The target is a PqqD family protein from Bacillus. Its site is a largely acidic surface of helices and adjoining loops, with a few aromatic and aliphatic side chains among the charges.

Target sequence: MTKYIRNPFVNSRVINNKFYISNHKQGYELNEVSKEIWVLLKNPTSINDITHYIIEEFDGDKDEISKDIEDFIIQLHSKELVDKV

Starting antibody Fv: VH: QVQLQQSGPGLVKPSQTLSLTCGISGDSLTSDSFRWNWLRQSPSRGLEWLGRTNGGSFGENDYAVSMKSRITINPDTSRNQFSLQLNSVTPEDTAVYYCARRGRIPDSPFRLAFDVWGRGTLVTVSS VL: QSVLTQPPSASGTPGQRVTISCSGSSSNIDVGNVNWYQQVPGKPPKLLIYYNNERQSGVSDRFSGSKSGTSASLAISGLQSEDEADYYCEAYDLSLPGRVFGGGTKLTVL

All structures and binding outcomes here are computed predictions, not measurements. Numbering is sequential along each chain rather than by an antibody scheme. Binder residues are marked heavy or light, and unmarked residues are the target's. Each round starts from the best design so far, and its mutations are kept only if they improve on it.

Round 1 combines heavy F110L and L112D with light D30N and L94F. Heavy Phe110 rests on Phe58, heavy Leu112 on Glu57 and Asp59, and light Leu94 on Tyr53, while light Asp30 pairs with Lys42. Once these mutations are made, the binder is predicted to grip far more loosely than the starting design. No reliable pose emerges. An aspartate placed beside two target acids is one plausible cause.

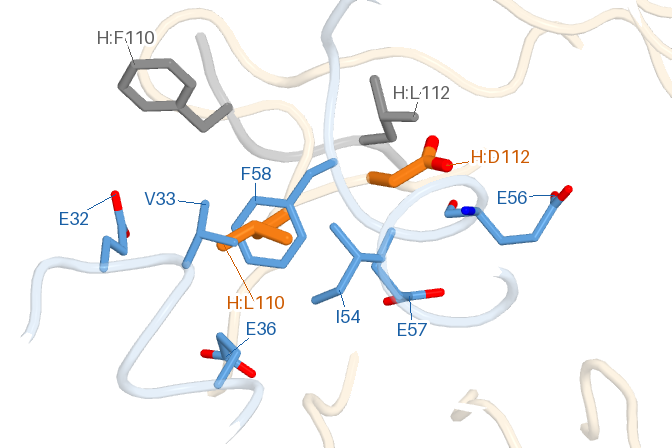
Heavy F110L and L112D on the earlier pose near Glu57 and Phe58, with old side chains gray, new ones orange and target residues blue. Each close-up shows one of several predicted models, with close polar atoms joined by dashes; the description keeps to bonds found in a majority of the models.

Round 2 makes heavy R102Q in CDR-H3, where the arginine forms a salt bridge with Glu57 and a hydrogen bond to the Glu56 backbone. This variant's computed binding is far weaker, and its placement is uncertain. Glutamine can donate hydrogen bonds but is shorter and neutral, so charge and reach probably matter here.

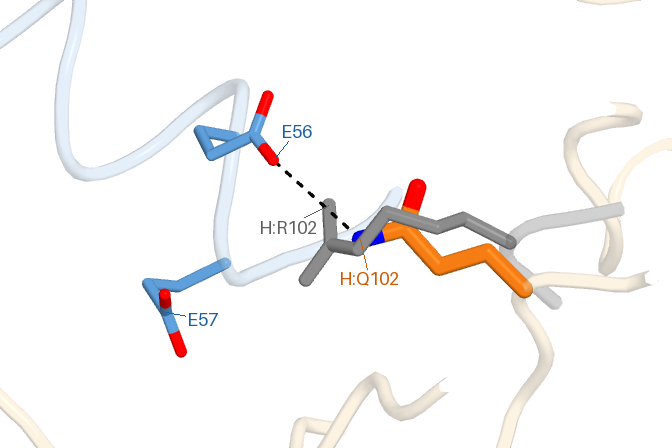
Heavy R102Q beside Glu56 and Glu57.

Round 3 joins heavy R102E to light D30Y, Y51F and Y92N. Heavy Arg102 pairs with Glu57 and light Asp30 with Lys42; light Tyr51 hydrogen-bonds to Glu36 and light Tyr92 to His52. The mutations severely compromise predicted affinity. The new contacts cannot be read with confidence, though a glutamate facing Glu57 would likely be repelled.

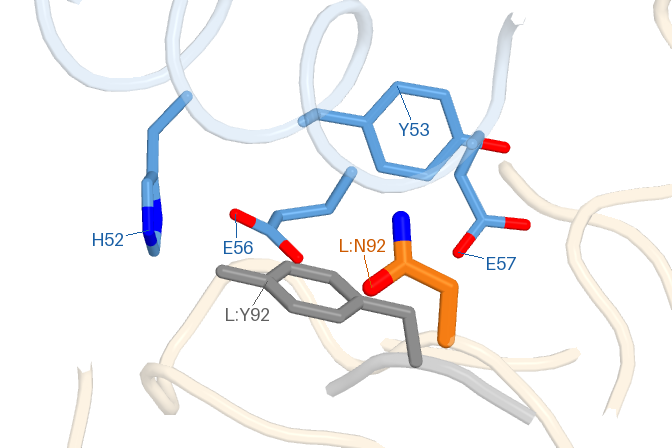
Light Y92N on the earlier pose near His52, Tyr53 and Glu56.

Round 4 tries light S26D in CDR-L1, where the serine's backbone hydrogen-bonds to Asn43. With it, the modelled binder appears to bind about as tightly, so the starting design stays. The bond survives, presumably because it does not depend on the side chain.

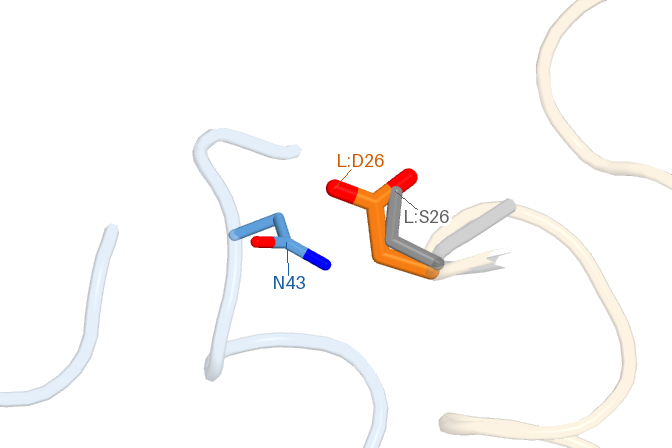
Light S26D beside Asn43.

Round 5 makes heavy N54K, F58S and P109R with light P97H. The old residues only graze the target: the first two at Lys62, heavy Pro109 at Asp59 and light Pro97 at His52. Once they are replaced, the binder is expected to grip more tightly, and it becomes the best design so far.

Heavy Arg109 forms a salt bridge with Glu32, while the other new residues stay peripheral. The unchanged heavy Glu60 also pairs with Lys62, although heavy Asp32 comes close to the like-charged Asp61. The added ion pairs may explain the gain, but no single mutation can be credited.

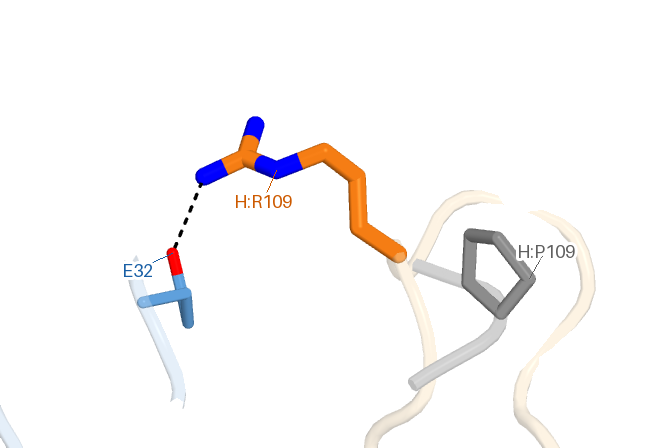
Heavy P109R beside Glu32.

Round 6 combines heavy E60H, F110H and R111T with light V31Y. Heavy Glu60 pairs with Lys62, heavy Phe110 lies against Phe58, heavy Arg111 bridges Glu32 and Glu36, and light Val31 touches Leu40. Predicted binding for this variant is far weaker than for the best design so far. It has no dependable pose, possibly because several salt bridges are removed together.

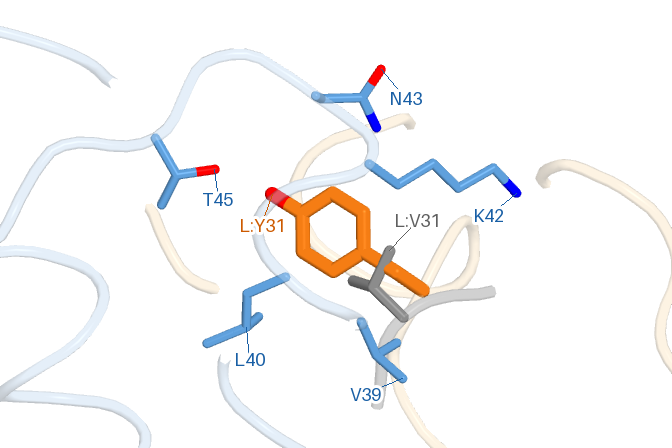
Light V31Y near Val39, Leu40 and Lys42.

Round 7 makes heavy R109L and light D30E, at residues that form salt bridges with Glu32 and Lys42 respectively. The pair compromises computed affinity. Light Glu30 still pairs with Lys42, but heavy Leu109 finds no lasting contact, and heavy Glu60 no longer rests on Lys42. The lost bridge to Glu32 seems the likelier cause.

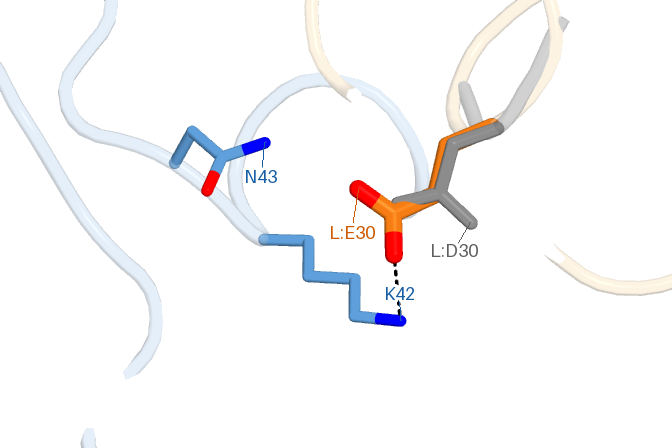
Light D30E beside Lys42 and Asn43.

Round 8 tries heavy R35M, R109N and L112N with light H97R. Heavy Arg35 bonds to the backbone of Ile55 and Phe58, heavy Arg109 pairs with Glu32, heavy Leu112 lies along Glu57 to Asp59, and light His97 brushes Asp49. With these mutations, the binder appears in the prediction to bind far less tightly. Its position is unresolved; taking two arginines from their partners may contribute.

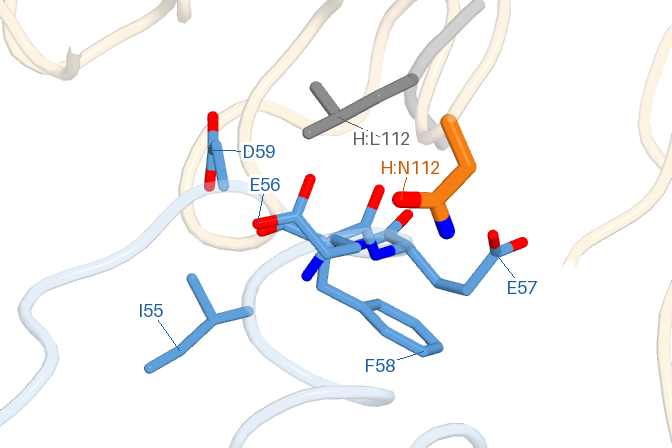
Heavy L112N on the earlier pose near Glu57, Phe58 and Asp59.

Round 9 makes heavy S57G, R109E, F110L and L112I. The serine has no regular partner, while the other three meet Glu32, Phe58 and the stretch from Glu57 to Asp59 respectively. Once they are changed, the predicted grip is far looser, with no trustworthy pose. Repulsion between heavy Glu109 and Glu32 is plausible, but cannot be separated from the altered hydrophobic shapes.

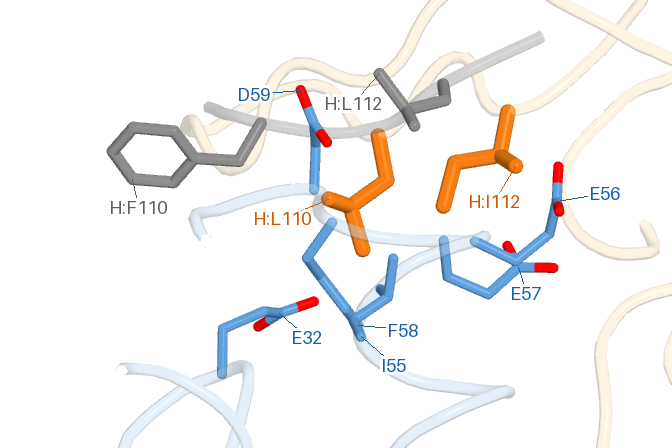
Heavy L112I and F110L near Glu57, Phe58 and Asp59.

Round 10 combines heavy S33W, S58F and R111K with light Y92F. The serines skim Asp59 and Asp63, heavy Arg111 bridges Glu32 and Glu36 while touching Phe58, and light Tyr92 rests on Tyr53 and Glu56. This variant's modelled binding is far weaker.

The pose shifts, heavy Lys111 holds no stable contact, and heavy Leu112 loses its backbone bond to Glu57. Light Phe92 keeps its ring contacts, and the new heavy-chain aromatics add little. Lysine may be unable to span two acids as arginine's broad guanidinium group does.

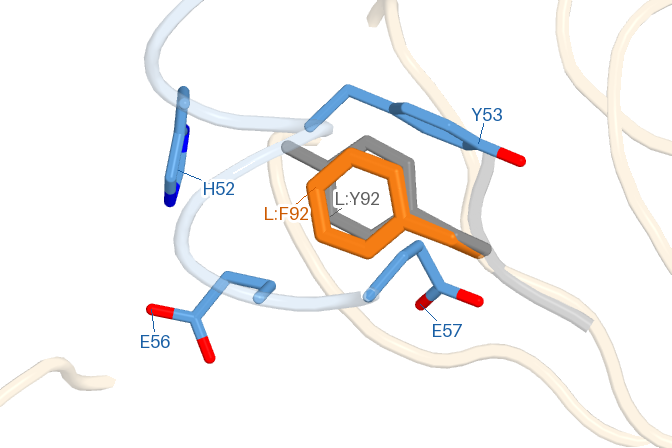
Light Y92F near His52, Tyr53 and Glu56.

Round 11 joins heavy L112H to light G32Y, L94M and R99Y. Heavy Leu112 lines Glu57 to Asp59, light Gly32 just reaches Tyr53, light Leu94 touches Leu40 and Tyr53, and light Arg99 pairs with Glu57. The mutations sharply reduce predicted affinity. Without a credible pose, crowding and the removed salt bridge are only candidate explanations.

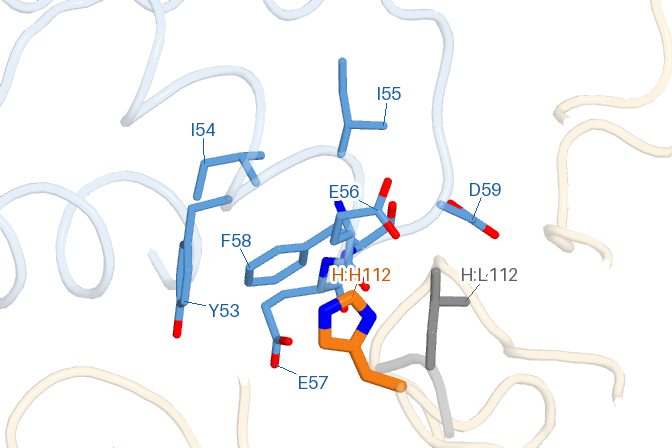
Heavy L112H on the earlier pose near Glu57, Phe58 and Asp59.

Round 12 makes heavy R111N alone, replacing the arginine that meets Glu32, Glu36 and Phe58. With it, the modelled binder appears to bind far less tightly. Heavy Asn111 only brushes Glu57, and the backbone bond from heavy Leu112 to Glu57 disappears again. As the lysine variant also suggests, this arginine probably both engages acids and positions CDR-H3.

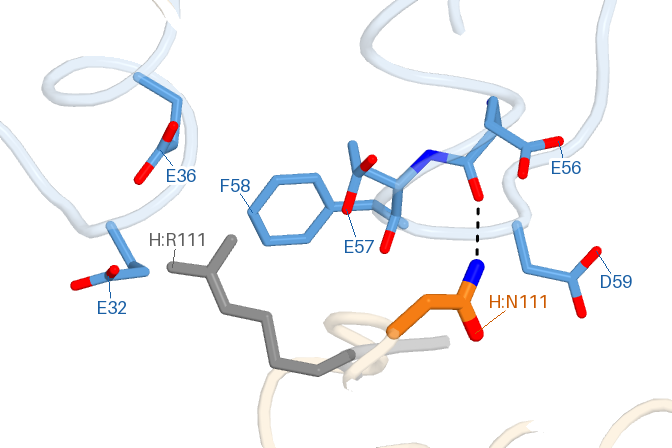
Heavy R111N near Glu32, Glu36 and Glu57.

Round 13 pairs heavy S33K with light G32V, at residues in marginal contact with Asp59 and Tyr53 respectively. Once both are made, the binder is predicted to grip more tightly than the round 5 design, and both are carried forward.

Light Val32 now sits against Tyr53, while heavy Lys33 still only skims Asp59. Heavy Asp32 is no longer close to Asp61, though the bridge from heavy Glu60 to Lys62 is lost. Better cover of the tyrosine ring and less repulsion could each help.

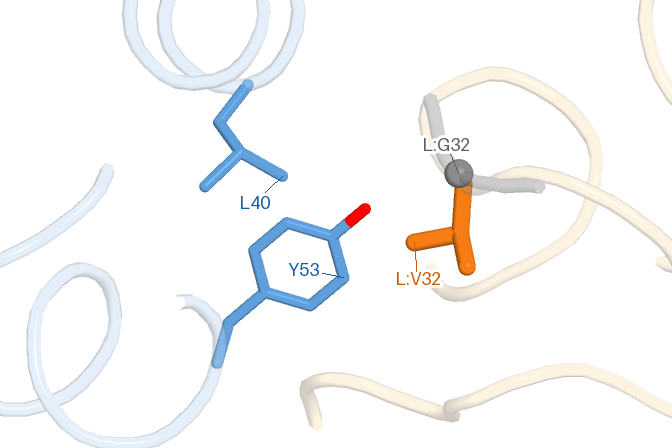
Light G32V near Leu40 and Tyr53.

Round 14 tries heavy F110R, where the phenylalanine lies against Glu32 and Phe58. This variant's computed binding is stronger, making it the best design so far. Heavy Arg110 still touches Phe58 and adds a salt bridge with Glu36. Nearby, heavy Ser108 gains a hydrogen bond to Glu32, and heavy Arg109 bonds to the Asp59 backbone. Arginine likely suits this spot because its long stem can lie against the ring while its tip reaches an acid.

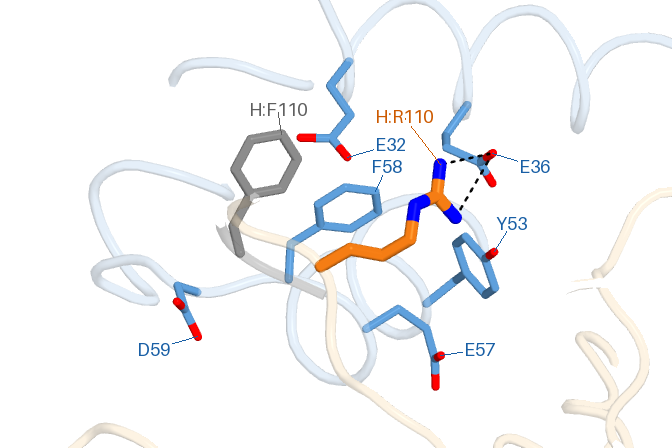
Heavy F110R near Glu32, Glu36 and Phe58.

Round 15 makes heavy R109S, at an arginine that now rests on Asp59 and bonds to its backbone. The mutation leaves predicted affinity about level and is not kept. Heavy Ser109 retains the backbone-to-backbone bond. The arginine no longer pairs with Glu32 as it does going into round 7, which may be why its side chain now matters little.

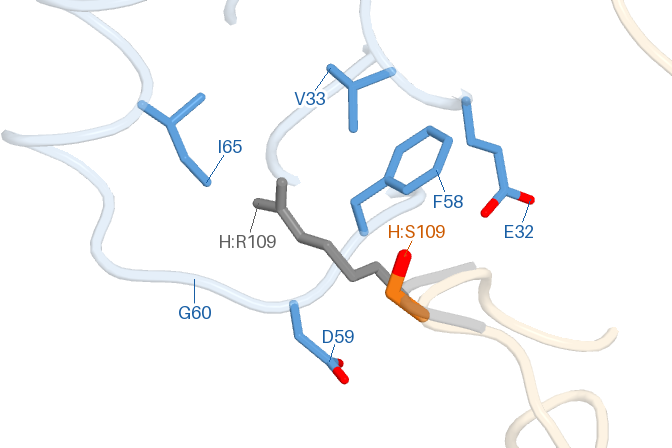
Heavy R109S near Glu32, Phe58 and Asp59.

Round 16 combines heavy D32V with light D30E, Y92F and R99V. Heavy Asp32 grazes Asp59, light Asp30 engages Lys42 and Asn43, light Tyr92 hydrogen-bonds to His52, and light Arg99 pairs with Glu57. With these mutations, the binder appears in the prediction to bind far less tightly.

The first two positions keep their contacts. Light Phe92 lacks the hydroxyl for His52, light Val99 loses Glu57, and hydrogen bonds from heavy Asp62 and light Ser26 also go. The polar losses in CDR-L3 are the likeliest cause, though neither is tested alone.

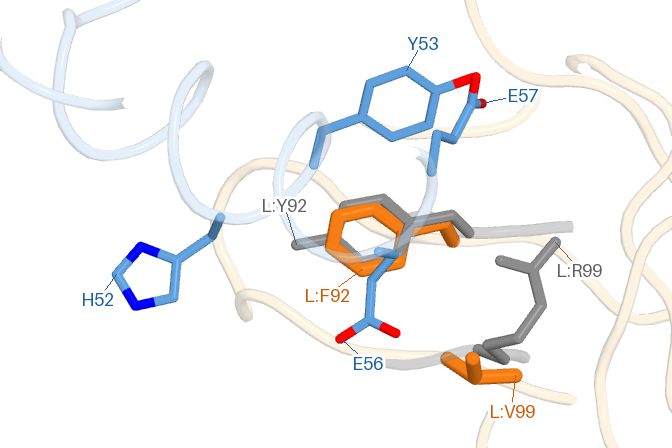
Light Y92F and R99V near His52, Tyr53 and Glu57.

Round 17 makes heavy R109P and R110F with light V32A and H97P. Heavy Arg109 holds Asp59, heavy Arg110 pairs with Glu36, light Val32 covers Tyr53, and light His97 now hydrogen-bonds to Asp49. Once these are made, the expected grip is far looser than that of the best design so far.

Heavy Phe110 nestles among Val33, Ile54, Phe58 and nearby acids, but cannot form a salt bridge. The bond to Asp49 goes, and heavy Arg111 trades Glu57 and Asp59 for Glu32. Broad nonpolar contact apparently does not make up for these changes in polar bonding.

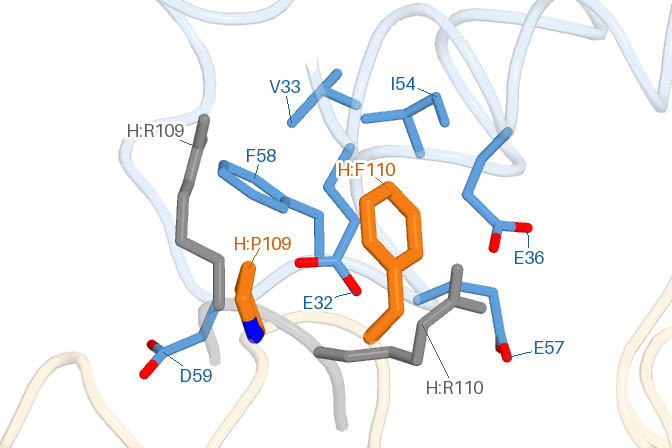
Heavy R110F and R109P near Glu36, Phe58 and Asp59.

The best design overall comes from round 14 and is predicted to bind far better than the start, with a confidently modelled interface. It carries heavy S33K, N54K, F58S, P109R and F110R, and light G32V and P97H.

Final sequence: VH: QVQLQQSGPGLVKPSQTLSLTCGISGDSLTSDKFRWNWLRQSPSRGLEWLGRTKGGSSGENDYAVSMKSRITINPDTSRNQFSLQLNSVTPEDTAVYYCARRGRIPDSRRRLAFDVWGRGTLVTVSS VL: QSVLTQPPSASGTPGQRVTISCSGSSSNIDVVNVNWYQQVPGKPPKLLIYYNNERQSGVSDRFSGSKSGTSASLAISGLQSEDEADYYCEAYDLSLHGRVFGGGTKLTVL

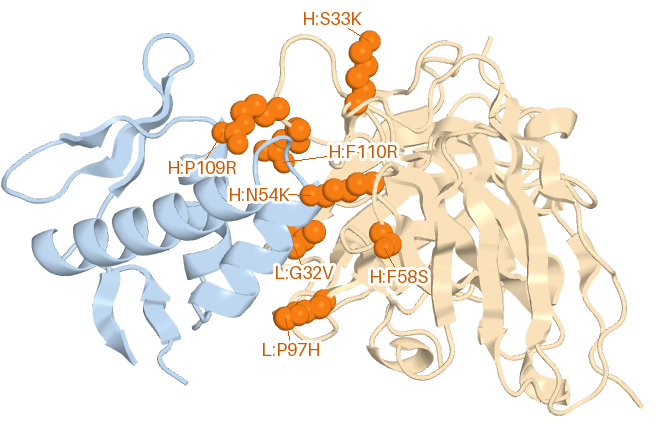
The final complex, with the target pale blue, the binder pale orange and side chains that differ from the start as orange spheres.

The predictions favor a binder that meets this target's acids with arginines. Single mutations support heavy Arg102 at Glu57, heavy Arg110 at Glu36, and heavy Arg111, which ends up at Glu57 and Asp59. Heavy Arg52, heavy Arg104 and light Arg99 add bridges to Glu56, Asp59 and Glu57, though their separate worth is untested. Heavy 109 in the final loop and light 26 bond through their backbones, and tolerate serine and aspartate respectively.

On the light chain, the favored design has aliphatic side chains at 31, 32 and 94 over Val39, Leu40 and Tyr53, an acid at 30 for Lys42, and hydrogen-bonding rings at 92 and 97 for His52 and Asp49. The predictions argue against neutralizing heavy 102 or 111. Less firmly, since these changes come only in groups, they also disfavor acids facing the target's acids, polar replacements for heavy Leu112, and trading salt bridges for nonpolar contact.